# A nanobody against a bacterial thiol-disulfide isomerase-like protein

The nanobody covers a surface formed by two helical stretches of its target, a bacterial thiol-disulfide isomerase-like protein. One stretch, near the middle of the chain, presents small serine and threonine side chains. The other, near the C-terminus, mixes phenylalanine and leucines with polar groups, and leaves its backbone open to hydrogen bonding as it runs into a loop.

Target sequence: MKKIIICLCLLILYRQSFAQTDTLPHVLIKRSNGTKLYASELTNQGKPILISFWATWCKFCIAELSAISSQYKSWQDSTGVKLVAISTDAGVTEEYIKKFAERRNWPFEIYWDYKKSLKNSMGVQEIPHILLVHASGRIIWQKIGFNPGDETIIFAKLSELLLTQKIIK

Starting nanobody sequence: QLQLVESGGGLVQAGGSLRLSCTASGSSNIEGWFRQGPGKEREFVASIIVGSGSTYYVDSVKGRFTISRDNAKNTLYLQMNSLKSEDTAVYYCAALVLRNGIVTNHWGKGTRVTVSS

Structure prediction before any mutation:
């Protein structure tokens, strides 16, 4: 009896891994202008998407997005990738988030997970948390945390994906 | 159809060096090297953005391998130094082409590298 209960508890805990969904869920997020869309509607014309969960108080998130920002034109020109930065801030406005990103000259699409429905549905608990999403909507790779230089790991994985998978159907 | 032809593989002693080449029949956006060792899955080794020259490596080869490109010859290189037995693999050249919003990938047939003790 106790061994069976312990095994079931371990199985339950093991199943609570980061980003427990295979695809972007059908939950509402906000654009910078305050209008809403479903996260499942995020697309990139048959090319991959990088999704970054961040917050304005998160220094490592800011370091990650700033490091990617300096490389982003080169990444887009070579791969067609789009980065979507989704704020998890509470107690702010979409305008505050928008101006925060504008002051940093970030070239990314900025969204707000204003109800935390997206992060909760995906099991995202720690930030920075970046995900690589295939054109089909499937989440194929993710990384939690950021150290200086880690943007090279992110692009190496993007390169690997595009070089090994058939993108055109 | 972009064609990629690898060369430069062979037998080398541990600690030695070898330079792989890959000649492309045309232009690409990203070029890279992959390898598949005995009983292993194919793994990423290195890539280069053709336009910017920015390079990327898997951790296990950083400081030992250098990817580079001669743009005039459409030739990609992999300089492999301080070779180890775990570097034994078939090495594949790969290229990514982004044209008119369409992404295609292309592969060579591979060149064999054997590192002996």

Residues are numbered sequentially along each chain, without an antibody numbering scheme. All structures and binding changes here come from computer predictions of each variant's interface, and none is measured.

At the start, binder I30 and I49 bridge the helices, each resting against target S78 and F155. Binder F34, F44 and Y56 lie along the C-terminal helix, between target T152 and T164. Binder S47, S52 and Y56 form hydrogen bonds to target S159, S74 and W75, respectively, while binder N105 and W107 bond to the target backbone around the helix end.

Each design adds a mutation to the incumbent, the best design so far, and is judged against it.

## 1. N105W

With N105W in CDR3, the third of the nanobody's binding loops, the design is predicted to bind far more weakly. The asparagine lies against target L163 and hydrogen-bonds to the backbone of target L162 and Q165. With tryptophan, the nanobody cannot be placed reliably on the target.

A helix end has backbone groups that lack their usual partners, and a small amide is well suited to them. A bulky indole probably cannot reproduce that arrangement. The starting design remains the incumbent.

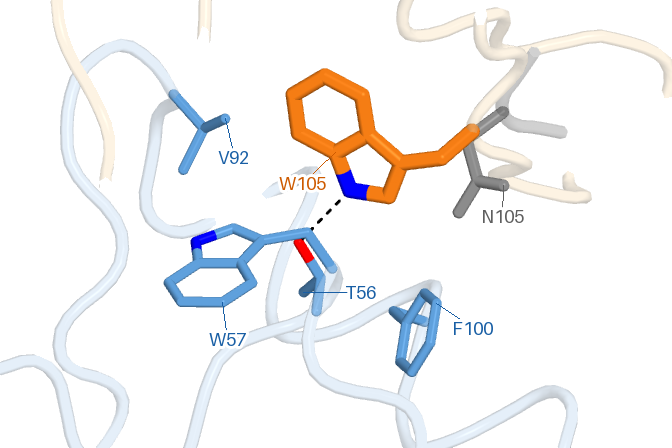
N105W, with the old binder overlaid on the new pose, showing the old side chain in gray, the new one in orange and target T56, W57, V92 and F100 in blue. Only one of the repeated predictions is pictured each time, with dashes for its possible hydrogen bonds; the text goes by what most predictions agree on, which may be fewer bonds.

## 2. G101P

G101P, also in CDR3, ranks far lower. The glycine only grazes target K47, yet the proline variant has no dependable docked position.

So little direct contact is at stake that loop shape is the likelier cause. Glycine allows backbone angles that proline's ring forbids, so the swap may displace neighbors that do reach the target. G101 stays.

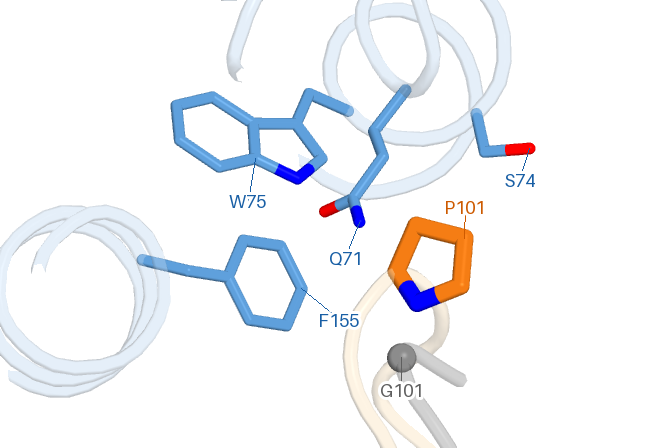
G101P, with the old binder overlaid on the new pose and target Q71, S74, W75 and F155 drawn.

## 3. I30N

The CDR1 mutation I30N is predicted to impair binding. Isoleucine sits against target S78 and F155, whereas asparagine gives up both for a hydrogen bond to target S159. Binder S47 loses its own bond to that serine and binder L98 leaves target T79, although binder T104 now meets target I167.

In effect, the target serine merely changes partners. That exchange probably does not repay the loss of nonpolar contact with an aromatic ring, and I30 is kept.

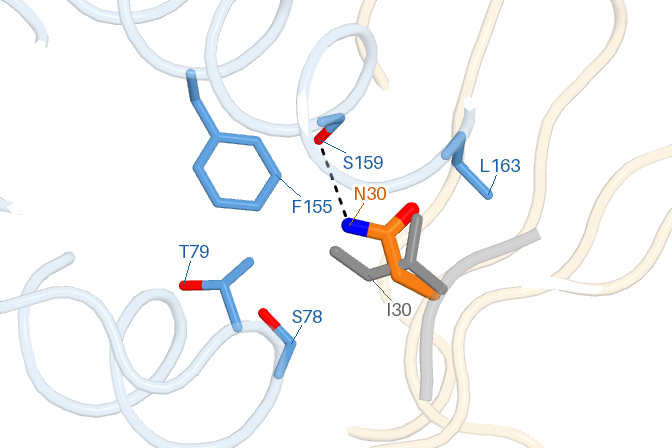
I30N beside target S78, T79, F155, S159 and L163.

## 4. S47N

S47N, at the base of CDR2, leaves the modelled interaction about the same. Both serine and asparagine hydrogen-bond to target S159. In this setting the longer amide appears to do the hydroxyl's job without adding anything, so the incumbent is unchanged.

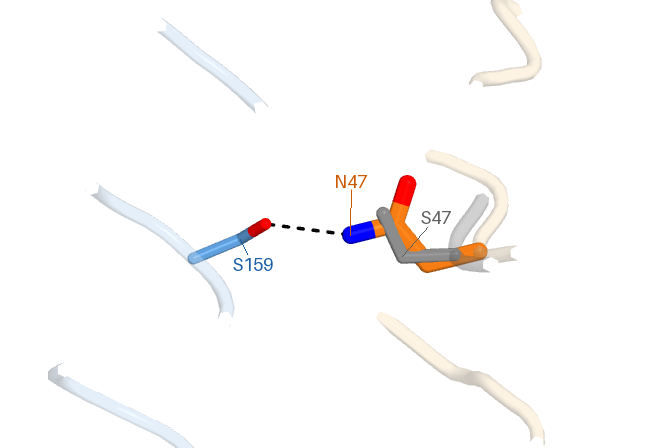
S47N and target S159.

## 5. V103N

With V103N in CDR3, the nanobody is predicted to bind far more tightly. Valine leans on target K47, while asparagine instead forms a hydrogen bond to the backbone of target T79. Binder L96 loses its contact with that threonine.

Target T79 closes its helical stretch, so an amide may find an unsatisfied backbone partner there. Removing valine, whose branch next to the backbone restricts a loop, could also matter, and this comparison cannot separate the two effects. V103N is carried forward in the new incumbent.

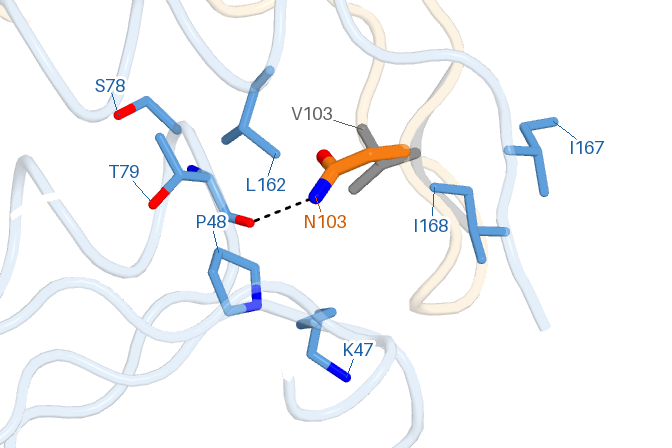
V103N among target K47, P48, S78, T79, L162, I167 and I168.

## 6. I49L

The modelled interaction gets weaker with I49L in CDR2. Leucine touches target S78 and F155 just as isoleucine does, and binder L96 even gains contact with target L163.

The contacts do not explain the decline. These isomers branch at different carbons, so isoleucine may simply fit the space between the helices more closely. The incumbent keeps I49.

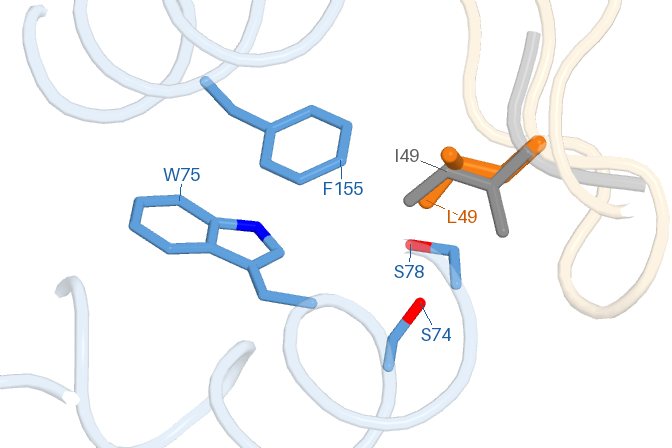
I49L with target S74, W75, S78 and F155.

## 7. I49Y

At the same position, I49Y is computed to be strongly unfavorable. Tyrosine retains the contact with target S78 but not the one with F155. The hydrogen bonds from binder S47 to target S159 and from binder S52 to target S74 also disappear.

Losses on both helices suggest that the large ring pushes CDR2 out of place. Taken with the leucine result, this points to a site that selects for shape as well as hydrophobicity. The mutation is dropped.

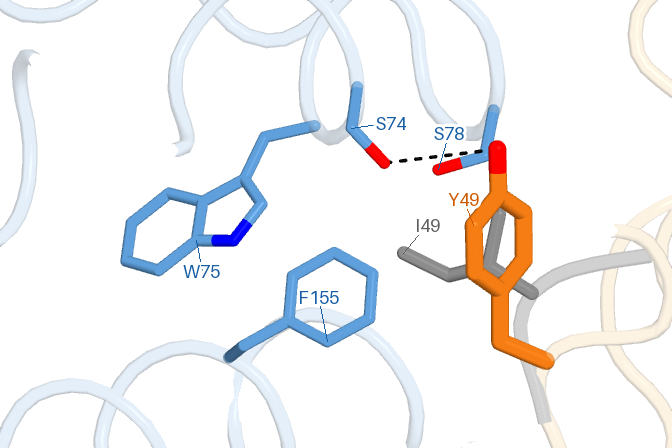
I49Y with target S74, W75, S78 and F155.

## 8. L96F

L96F, early in CDR3, is predicted to improve binding. Both side chains rest on target L162. Elsewhere, binder I30 now reaches target L163, and binder N103 loses its hydrogen bond to the backbone of target T79.

The broad phenyl ring may cover the target leucine better and draw the surrounding nonpolar groups together. Since the design advances without the N103 bond, that bond appears dispensable here. The incumbent now carries V103N and L96F.

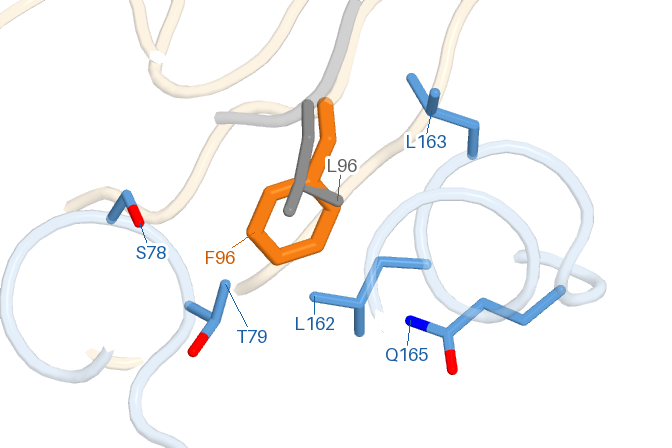
L96F near target S78, T79, L162, L163 and Q165.

## 9. S54E

The design with S54E in CDR2 ranks lower. Serine makes only glancing contact with target Q71, and glutamate does no more than brush target Q71 and S74.

No lost contact accounts for this. One possibility is that a long, charged side chain at the rim gives up some freedom or hydration without finding a firm partner. S54 is retained.

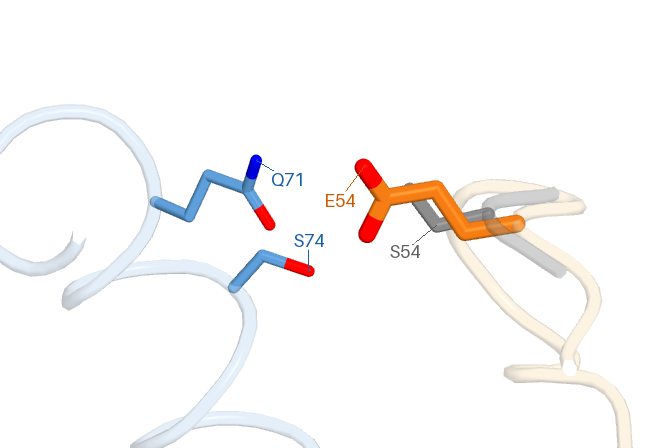
S54E alongside target Q71 and S74.

## 10. N103L

N103L is computed to be roughly neutral. In the incumbent, this CDR3 asparagine only skims target G46, Q165 and I167. Leucine settles against target K47, and binder F96 gains contact with target L163.

Leucine thus restores the contact that valine made, with no clear penalty, so position 103 need not be polar once F96 is present. The earlier gain may owe something to removing valine, or the position may matter less in this background. The incumbent keeps N103.

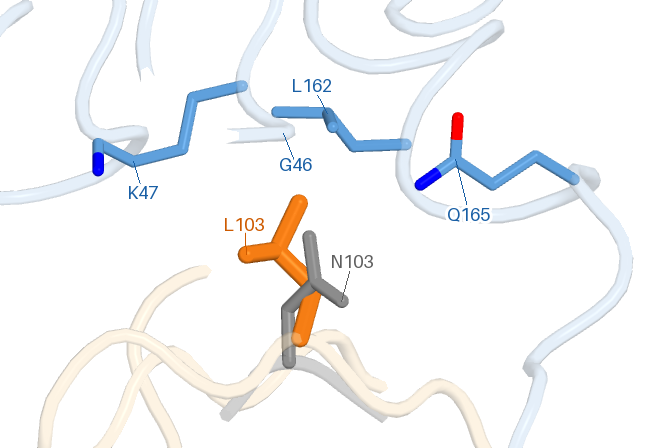
N103L with target G46, K47, L162 and Q165.

## 11. S52F

Predicted binding is essentially unchanged by S52F in CDR2. The serine's hydrogen bond to target S74 gives way to a ring lying across target K73, S74 and D77. Binder I49 also picks up target S74, and the hydrogen bond to the backbone of target L163 passes from binder W107 to N105.

The ring touches more of the target, but the patch is polar and probably offers little hydrophobic reward. The gains seem only to offset the lost bond, and S52F is not carried forward.

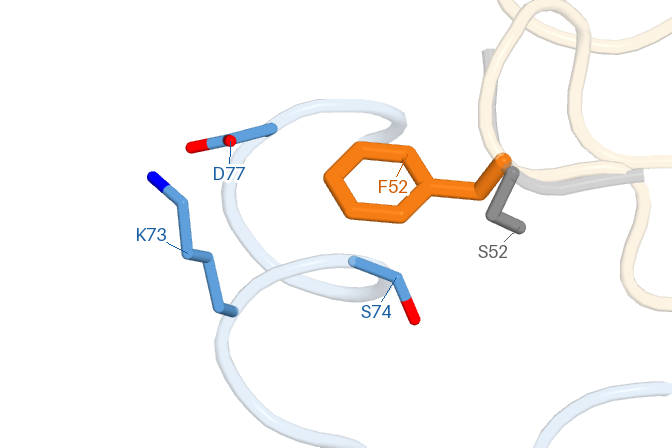
S52F beside target K73, S74 and D77.

## 12. S54K

With S54K, the nanobody is expected to bind more weakly. Lysine, like serine, scarcely reaches target Q71, so the contacts again offer no explanation.

Both a negative and a positive residue fare worse at this CDR2 position, which argues against a simple mismatch of charge. A small, uncharged side chain may suit the loop better. The incumbent stands.

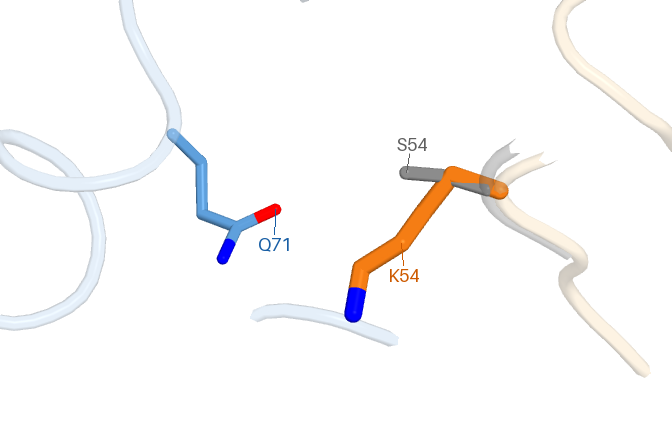
S54K and target Q71.

## 13. A94F

A94F, at the base of CDR3, makes the modelled interaction much weaker. In the incumbent, the alanine's methyl group meets target L163. With phenylalanine, the prediction yields no trustworthy arrangement of the complex.

Binder I30, F34 and N105 already surround that target leucine, so there is probably no room for a ring. Although phenylalanine is favorable two positions along, the incumbent keeps alanine here.

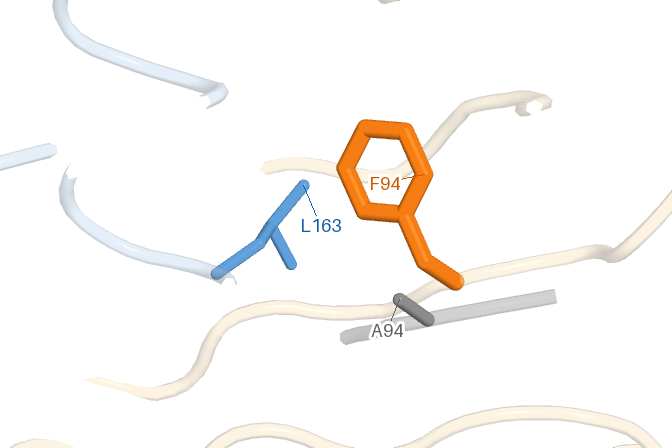
A94F and target L163.

## 14. T104W

The CDR3 mutation T104W is predicted to impair binding severely. The threonine has no consistent contact with the target, yet the tryptophan variant cannot be docked with any certainty.

Direct contacts therefore do not explain the result. Threonine may support the loop's shape, or tryptophan may crowd its surroundings and disturb the adjacent binder N105. T104 stays.

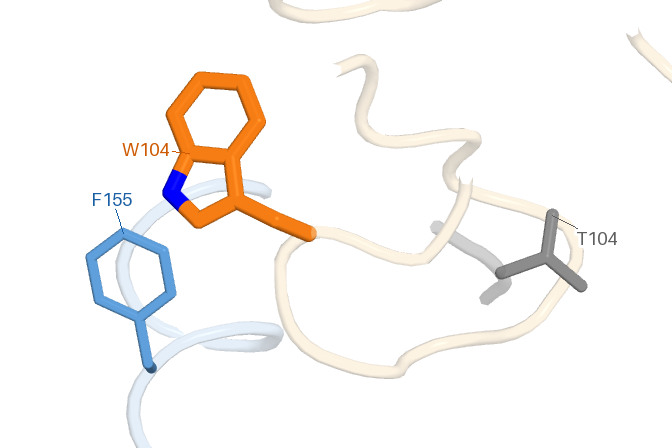
T104W, with the old binder overlaid on the new pose and target F155 drawn.

## 15. S47N

S47N, now made alongside V103N and L96F, ranks lower than the incumbent. Asparagine preserves the serine's hydrogen bond to target S159 and adds contact with target L163, while binder F96 gains target T79. However, binder I30 comes away from target S78 and F155, and binder F34 from target E160.

The same mutation is neutral in design 4. In this background the larger side chain seems to unsettle its neighbors, though the comparison cannot say which of the two retained mutations makes the difference. S47 is kept.

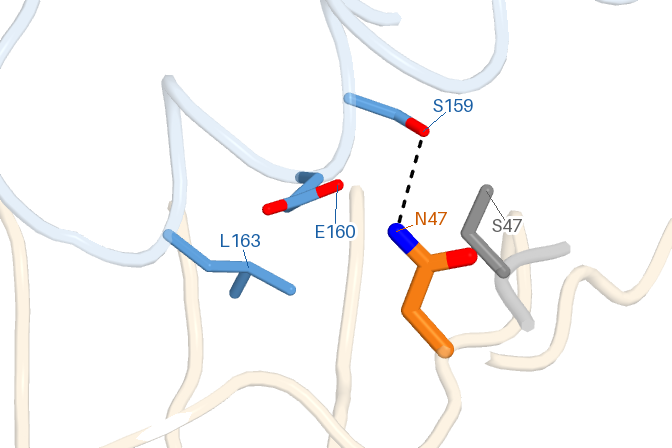
S47N with target S159, E160 and L163.

## The best design

The best design overall carries V103N and L96F. It is predicted to bind far more tightly than the starting nanobody, and its interface is modelled with confidence.

Final sequence: QLQLVESGGGLVQAGGSLRLSCTASGSSNIEGWFRQGPGKEREFVASIIVGSGSTYYVDSVKGRFTISRDNAKNTLYLQMNSLKSEDTAVYYCAAFVLRNGINTNHWGKGTRVTVSS

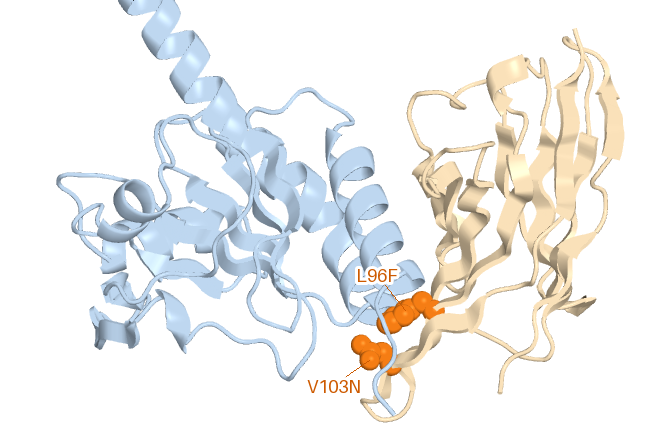
The whole final complex, with the target in pale blue, the binder in pale orange and the side chains that differ from the start as orange spheres.

## What this target wants from a binder

The predictions favor closely fitted nonpolar side chains across the two helices. Isoleucines at binder positions 30 and 49 cover target S78 and F155, phenylalanine at binder position 96 suits target L162, and the small binder A94 fits against target L163. Binder F34, F44, Y56 and W107 line the C-terminal helix, and binder N29 and L98 touch the other, but no design tests alternatives to them.

Among the binder's polar positions, the predictions favor asparagine at 105 for the backbone at the target's helix end, and serine at 47 for target S159. At binder position 103, asparagine ranks far above valine, and leucine does about as well as asparagine once F96 is present. Binder position 52 accepts either serine or phenylalanine.

In the binder, the predictions disfavor bulky rings at 49, 94, 104 and 105, proline at 101, asparagine at 30, and a long side chain of either charge at 54. Even leucine for isoleucine at 49 ranks lower, which suggests that this surface needs the matching shape as well as the matching chemistry.